Q: The target is a type II toxin-antitoxin system RelE/ParE family toxin from Rhizobium: MVAYRFYARADEAQDKIWSDTVEASGEKPADACILGLHAYLQRLCRDRLIWRRLPQRLAVQRSAYIGRYEHHYVFLREFDSGDLGVMSVLQNV

The starting binder is this nanobody: QVQLQESGGGLVQAGGSLRLSCAASGRTFGIFAMGWFRQAPGKEREFVAAVFLSGGRPYNADSVKGRFTISRDNAKNTVSLQMNSLKPEDTAVYYCAAHTKNSRTRTYSAYWGQGTQVTVSS

Here is the predicted structure of the unmutated complex.
Amino acid sequence: MVAYRFYARADEAQDKIWSDTVEASGEKPADACILGLHAYLQRLCRDRLIWRRLPQRLAVQRSAYIGRYEHHYVFLREFDSGDLGVMSVLQNV
Amino acid sequence: QVQLQESGGGLVQAGGSLRLSCAASGRTFGIFAMGWFRQAPGKEREFVAAVFLSGGRPYNADSVKGRFTISRDNAKNTVSLQMNSLKPEDTAVYYCAAHTKNSRTRTYSAYWGQGTQVTVSS
Repeated sequence: MVAYRFYARADEAQDKIWSDTVEASGEKPADACILGLHAYLQRLCRDRLIWRRLPQRLAVQRSAYIGRYEHHYVFLREFDSGDLGVMSVLQNV
Repeated sequence: QVQLQESGGGLVQAGGSLRLSCAASGRTFGIFAMGWFRQAPGKEREFVAAVFLSGGRPYNADSVKGRFTISRDNAKNTVSLQMNSLKPEDTAVYYCAAHTKNSRTRTYSAYWGQGTQVTVSS
């Protein structure tokens, strides 16, 4: 079993991305976006080598990473358990 | 706590078709999506397709778009992958995945089947 956890801010951002995409393009594109995001996060959980570190001068957390999925940045951490944490999701406009 | 059983793999000539099935059992209440990943020899497991169990549109990886169709049966927690126009590059072990969410902890997990071999010959 592979697990990852969203911070409250990231969970709220995911909900907003879904609702904004529904308004702009409809439910089908919104569902595809969310499924694709989770497929990307599952890939990260399976392959630690593709995690991109944030530069030390910019990192808030000792184990801070950044990923990009389509038009979004995901800000990530590693918990002491080894689980992936999703701290925030930002739209790259 | 979720068990997944795949079926339908095998050997097929290029241009042919196969249909994979996967059934989820056990504590299935938290499953929000099911899908397929694949792993070819010497490569990492890659996403193939997924669908929300509460409805909505399936999502396919670009490499299989237009050739593979994922479908679901909500009454049975079953998904199928119809694979058409198969290419040798599609040769892999195909794994069913069930995506679960615990909303109280915002924790996402994936459960995996044992995999089924698909071999596409030239």

A: All structures and binding outcomes here are predicted from models of the complex, not measured.

Q: With residues numbered sequentially along each chain, what do Gly56His and Arg57Asp do in the binder's CDR2?

A: Computed binding stays about level, so the starting design remains the reference. Gly56 grazes target Asp31, while histidine finds no steady partner. Position 57 lies against target Lys28 as either arginine or aspartate. Elsewhere, binder Tyr108 gains a hydrogen bond to target Asp11, but binder Phe47 loses target Ala39, and binder Tyr59 loses target Gly36 and its hydrogen bond to target Tyr69. These changes may offset each other.

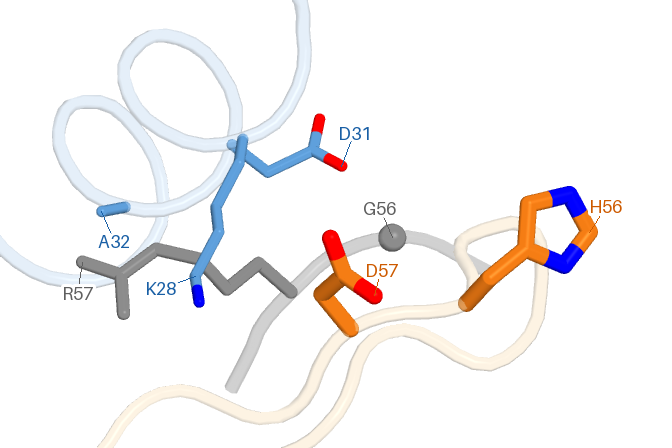
Gly56His and Arg57Asp near target Lys28, Asp31 and Ala32, with old side chains gray, new ones orange and target residues blue. Only one of the repeated predictions is pictured each time, with dashes for its possible hydrogen bonds; a bond that most other predictions lack is treated as absent in the text.

Q: What about Phe52Trp, also in CDR2?

A: The modelled interface is essentially unchanged, and the edit is not kept. Both rings rest on Asp31, Ile34 and Leu35 of a target helix. The patch seems to have room for a larger aromatic group without rewarding it.

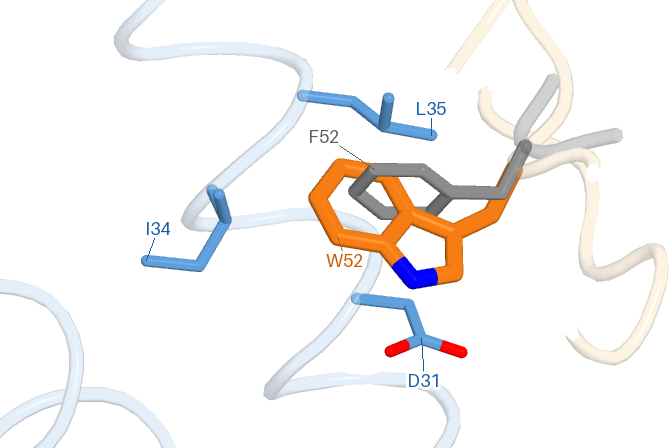
Phe52Trp beside target Asp31, Ile34 and Leu35.

Q: And Arg57Ile together with Tyr108Gly in CDR3?

A: This variant is predicted to weaken binding. In the reference, Arg57 touches target Lys28, while Tyr108 nestles against target Tyr4, Phe6 and His38, hydrogen-bonds to target Gln14 and pairs its backbone with that of Tyr4. The variant cannot be placed reliably, so its contacts are unknown. Losing the ring and loosening the backbone could be costly, but the two edits cannot be separated.

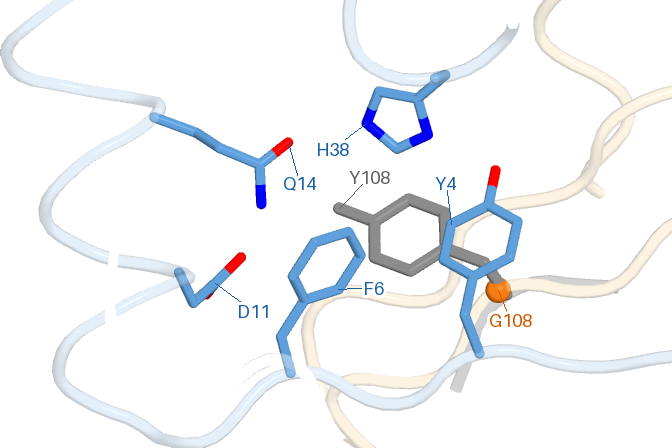
Tyr108Gly with target Tyr4, Phe6, Gln14 and His38.

Q: How does Gly56Phe with Tyr108Asp fare?

A: Computed binding goes down, and no dependable bound arrangement emerges. Phenylalanine adds bulk where glycine only brushes target Asp31. Aspartate offers a short, charged side chain to target Tyr4, Phe6 and His38, which probably suits their rings poorly, though either edit may contribute.

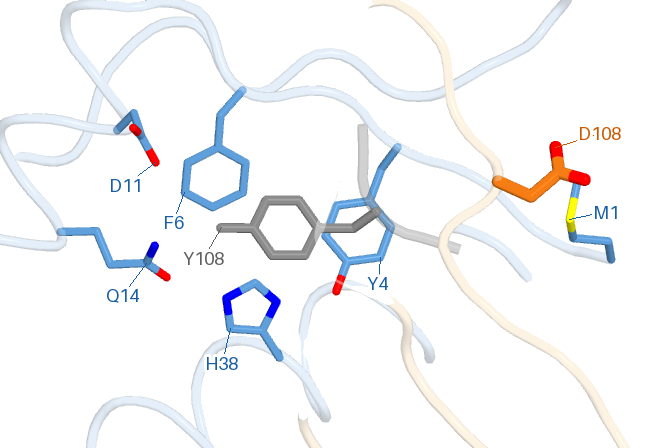
Tyr108Asp laid onto the reference pose, near target Tyr4, Phe6, Gln14 and His38.

Q: What happens with His99Leu in CDR3?

A: The modelled interface improves greatly, and this variant becomes the reference. Histidine sits against target Gln42, whereas leucine meets target His38, a turn away on the same helix. A nonpolar side chain may fit that ring better and avoid the cost of burying histidine's polar nitrogens. The gain comes even though binder Tyr59 loses its hydrogen bond to target Tyr69.

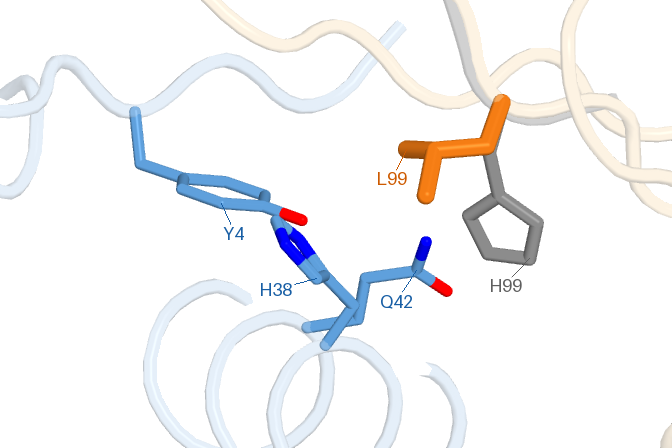
His99Leu among target Tyr4, His38 and Gln42.

Q: With Leu99 in place, what does Tyr108Phe do?

A: Computed binding goes down sharply. The edit removes only the hydroxyl group, yet the binder no longer has a reliable placement. Phenylalanine could in principle still meet target Tyr4, Phe6 and His38, but its side chain cannot hydrogen-bond to target Gln14. This suggests that the site needs tyrosine's polar tip and that a ring alone is not enough.

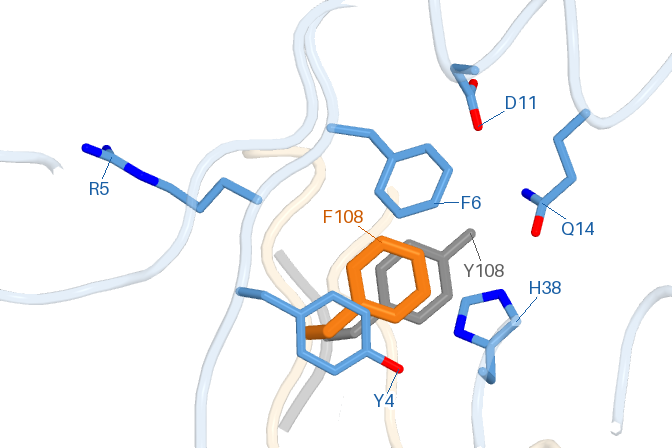
Tyr108Phe laid onto the reference pose, with target Tyr4, Phe6, Gln14 and His38.

Q: What of Thr105Ser and Tyr108Lys, both in CDR3?

A: Together they are predicted to weaken binding severely, leaving the new contacts uncertain. Thr105 only skims target Arg5, while Tyr108 is engaged with the target's aromatic cluster and Gln14. Lysine can donate hydrogen bonds but is flexible, charged and without a flat face. It is the likelier cause, although this variant does not isolate it.

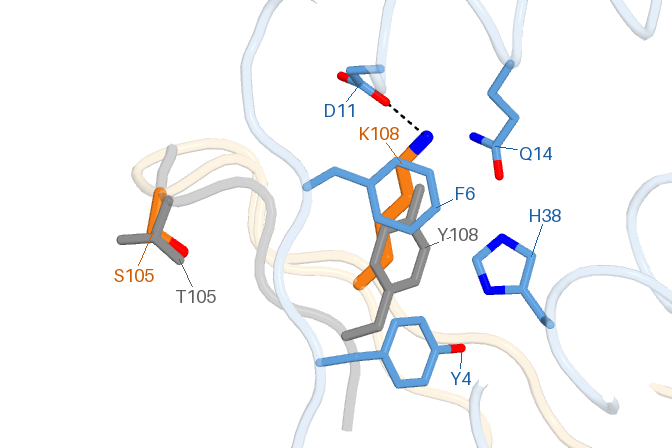
Tyr108Lys and Thr105Ser with target Tyr4, Phe6, Gln14 and His38.

Q: And Ala50Pro in CDR2, paired with Tyr108Asn?

A: The modelled interface deteriorates badly, with no trustworthy pose to inspect. In the reference, Ala50 touches target Leu35, and proline could distort the binder strand that carries it. Asparagine is polar but probably too short to reproduce tyrosine's reach to target Gln14 or its ring contacts. Both edits could do harm.

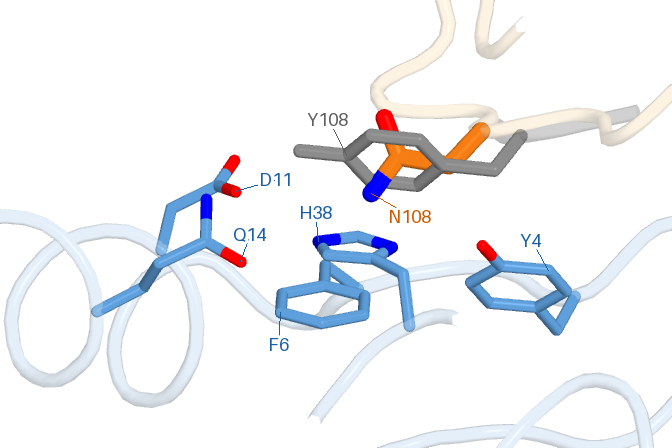
Tyr108Asn near target Tyr4, Phe6, Gln14 and His38.

Q: What follows from Lys101Asp and Tyr111Lys in CDR3?

A: Computed binding goes far down. In the reference, Lys101 forms a salt bridge with target Asp11, and Tyr111 leans on target Met1. Aspartate would bring like charges together, and lysine would replace an aromatic surface beside methionine. The variant's geometry is uncertain, so both explanations remain inferences.

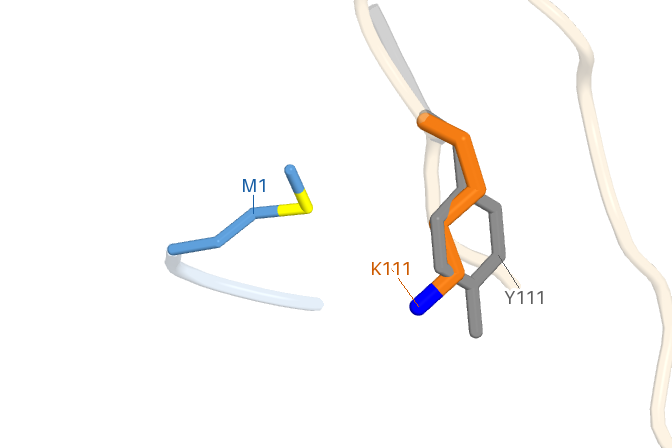
Tyr111Lys beside target Met1.

Q: How about Tyr108Asp with its neighbour Ser109Tyr?

A: This pair is predicted to weaken binding greatly. The tyrosine that meets target Tyr4, Phe6, Gln14 and His38 is gone, and a large ring replaces the small serine lying against target Met1. No convincing complex results. A tyrosine one position along apparently cannot stand in for Tyr108 in this variant.

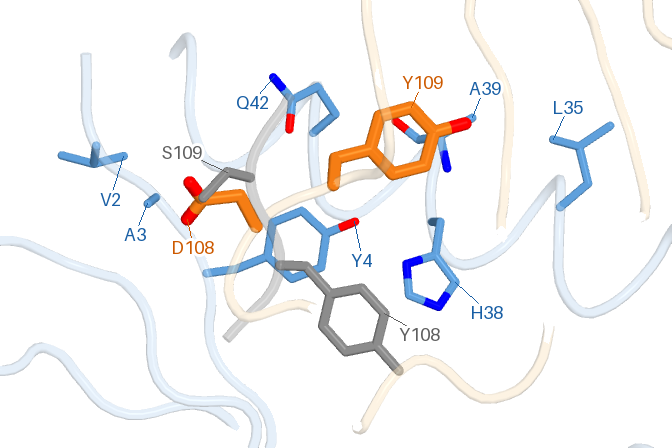
Tyr108Asp and Ser109Tyr with target residues including Val2, Tyr4, His38 and Gln42.

Q: Back in CDR2, what do Gly55Thr and Arg57Ala do?

A: Computed binding goes up, and both edits join Leu99 in the reference. Gly55 has no steady partner, but threonine hydrogen-bonds to target Asp31. Arg57 by now only grazes target Asp31 and Leu35, whereas alanine settles against target Lys28 and Asp31. Binder Thr107 meanwhile eases away from target Arg5. The new hydrogen bond may help, as may removing a long positive side chain near Lys28, but neither edit can take the credit alone.

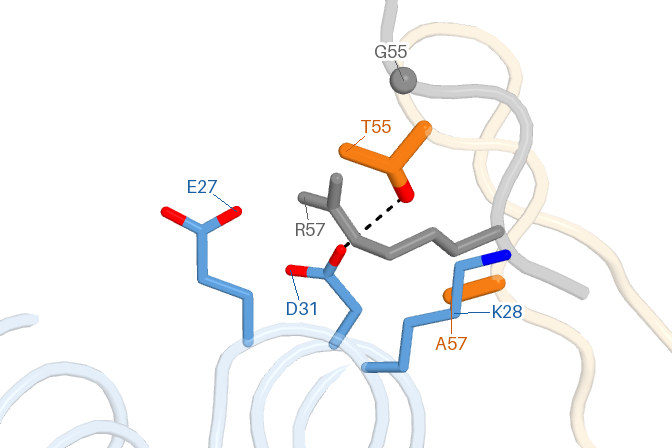
Gly55Thr and Arg57Ala near target Glu27, Lys28 and Asp31.

Q: What is the effect of Arg106Gly in CDR3?

A: The modelled interface deteriorates sharply. Arginine lies along target Phe6, Tyr7, Ala8 and Asp11, and both its backbone and its side chain hydrogen-bond to the backbone of Phe6. Glycine keeps only the backbone pairing. Binder Leu99 picks up target Gln42, while binder Ala57 loses target Lys28. The long arginine side chain appears to supply a grip that backbone pairing cannot provide by itself.

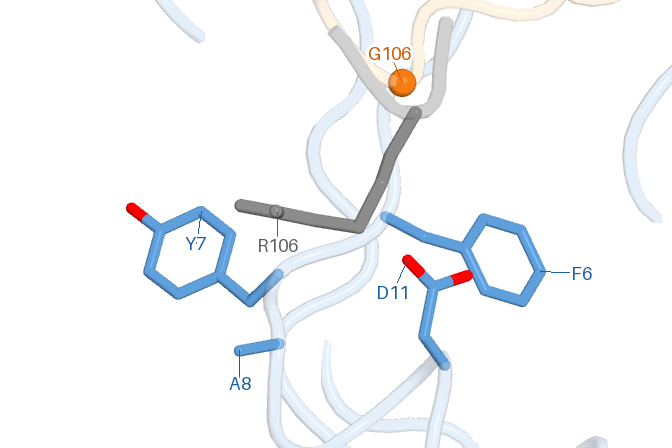
Arg106Gly alongside target Phe6, Tyr7, Ala8 and Asp11.

Q: And Thr107Val, next door?

A: Computed binding holds about steady, so the reference keeps threonine. Thr107 lightly brushes Ala3, Tyr4 and Arg5 on the target strand, and the similarly shaped valine sits more firmly on Arg5. Neither that closer contact nor threonine's hydroxyl seems to matter much overall.

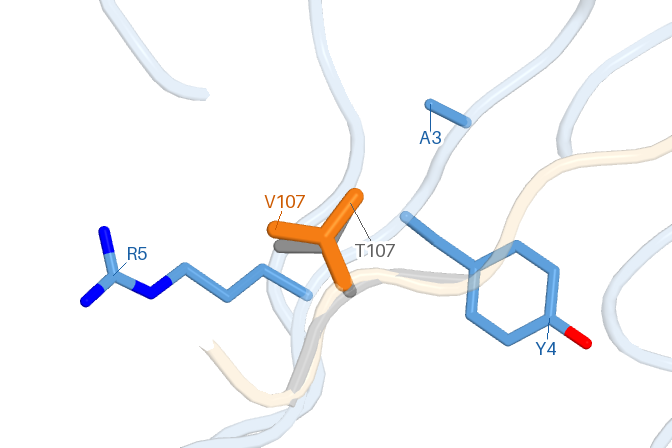
Thr107Val beside target Ala3, Tyr4 and Arg5.

Q: What does Gly56Leu do on its own?

A: It is predicted to weaken binding. Neither residue makes a lasting contact with the target, so the contacts do not explain the result. Glycine may favor a useful CDR2 turn, although histidine is tolerated here alongside Arg57Asp in the starting design.

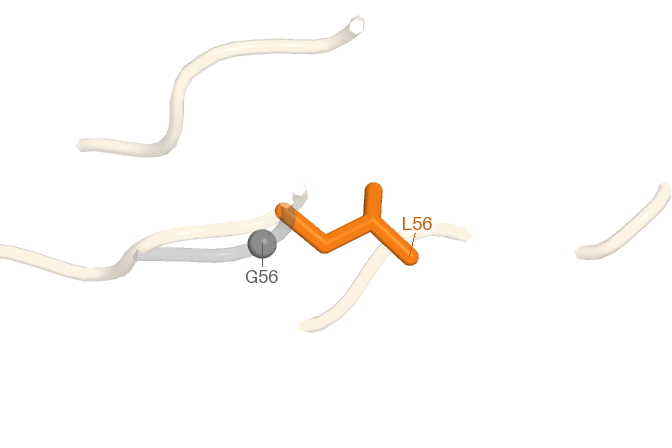
Gly56Leu in the binder, with no target residue close enough to be drawn.

Q: How does Ala57Pro compare with the reference?

A: Computed binding goes down. Proline touches target Lys28 and Asp31 just as alanine does, but binder Thr55 loses its hydrogen bond to Asp31. Proline restricts the backbone, which may shift the loop enough to pull that threonine out of position.

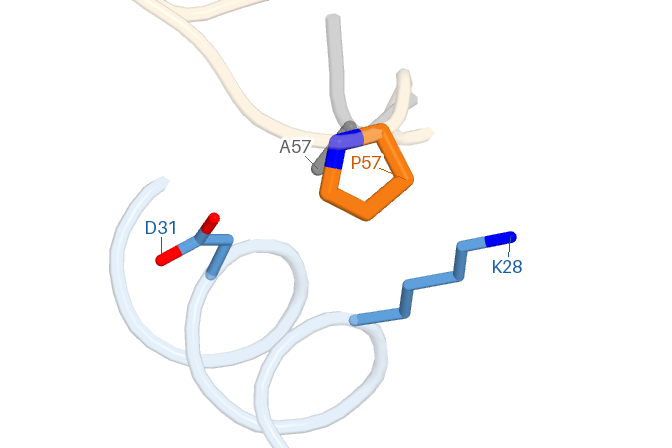
Ala57Pro next to target Lys28 and Asp31.

Q: What if Arg106Gly comes with Thr107Ile?

A: The modelled interface deteriorates greatly. Isoleucine rests on target Arg5, which threonine only skims. Position 106 keeps its backbone pairing with target Phe6 but loses its side-chain hydrogen bond and its packing along target Phe6, Tyr7, Ala8 and Asp11. Since Arg106Gly alone is very costly, it probably dominates, and the larger neighbour does not rescue it.

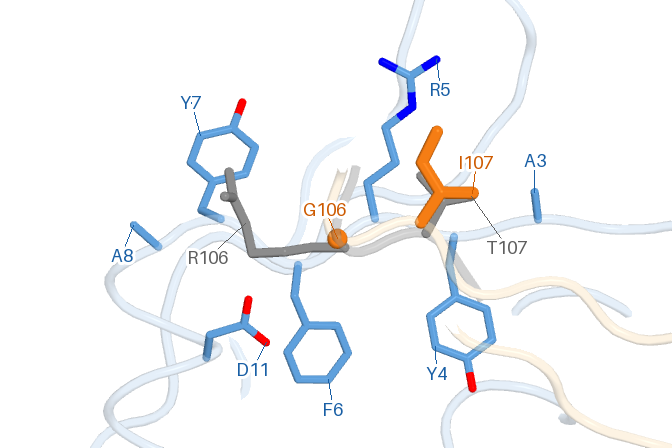
Arg106Gly and Thr107Ile with target Ala3 through Ala8 and Asp11.

Q: What about Gly56Val combined with Thr105Lys?

A: Computed binding goes down steeply. Position 56 has no stable target contact before or after, and lysine gives up threonine's faint touch on target Arg5 without finding a steady partner. Binder Phe37, in the framework, also loses target Arg46. These modest changes hardly explain so large a drop; altered loop shapes are possible, and either edit could be responsible.

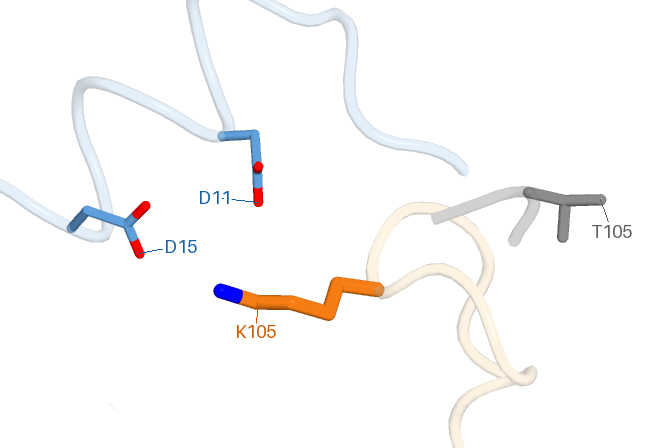
Thr105Lys near target Asp11 and Asp15, with the reference binder laid onto the variant's pose.

Q: And Phe52Ala?

A: This edit is predicted to weaken binding substantially. Phenylalanine covers target Asp31, Ile34 and Leu35, while alanine scarcely reaches Asp31. Binder Ala57 also loses target Lys28, binder Tyr59 loses target Leu35, and the salt bridge from binder Lys101 to target Asp11 disappears. Given that tryptophan is tolerated, a large ring here seems to cover the hydrophobic patch and steady the surrounding interface.

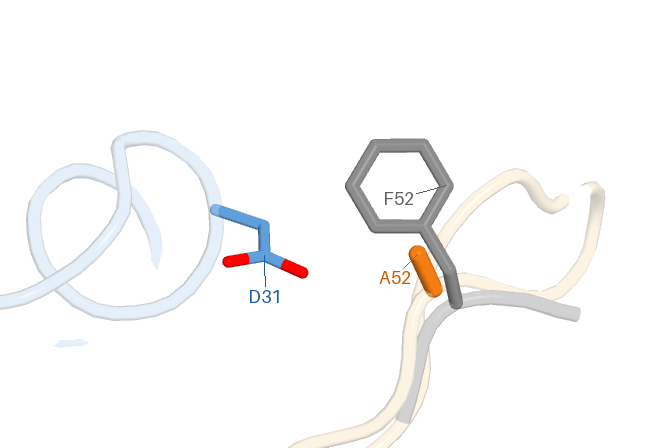
Phe52Ala near target Asp31, with the reference binder laid onto the variant's pose.

Q: What does Phe32Trp do in CDR1?

A: The modelled interface improves, and the variant becomes the reference. Phenylalanine has no consistent target contact, but the larger tryptophan reaches target Ile34 and His38, plausibly extending the packing around binder Phe52 and Leu99. Binder Ala57 loses target Lys28, and binder Lys101 loses its salt bridge to target Asp11, so neither interaction appears indispensable.

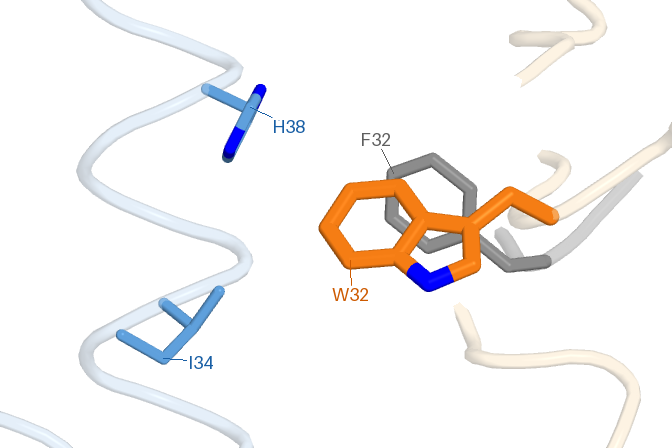
Phe32Trp beside target Ile34 and His38.

Q: Which design comes out best overall?

A: The one carrying Phe32Trp, Gly55Thr, Arg57Ala and His99Leu, which together are predicted to strengthen binding greatly over the start, with a confidently modelled interface. Its sequence is: QVQLQESGGGLVQAGGSLRLSCAASGRTFGIWAMGWFRQAPGKEREFVAAVFLSTGAPYNADSVKGRFTISRDNAKNTVSLQMNSLKPEDTAVYYCAALTKNSRTRTYSAYWGQGTQVTVSS

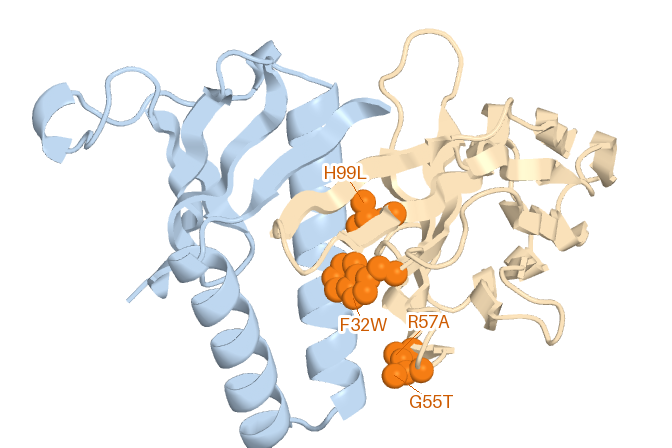
The final complex, with the target pale blue, the binder pale orange and side chains that differ from the start as orange spheres.

Q: So what does this target want from a binder?

A: The predictions favor a CDR3 that runs along the target's first strand, with binder Arg106, Tyr108 and Ala110 pairing their backbones with target Phe6, Tyr4 and Val2, respectively. Side chains matter too. Position 106 favors arginine, with its long reach and hydrogen bond, and position 108 favors tyrosine, with a ring for the target's aromatic cluster and a hydroxyl for its Gln14.

Against the target helix bearing Ile34, Leu35 and His38, the predictions favor nonpolar bulk from the binder: leucine at 99, tryptophan at 32 and a large aromatic at 52, with Phe47 and Tyr59 also lying on that helix. Near target Asp31, they prefer binder Thr55 and a small Ala57 as a pair, although threonine's hydrogen bond is not a clear feature of the final model.

They argue against replacing binder Tyr108, even with phenylalanine, stripping the side chain from 52 or 106, and placing proline at 57 or leucine at 56. Gly56Val with Thr105Lys and Lys101Asp with Tyr111Lys are also combinations to avoid.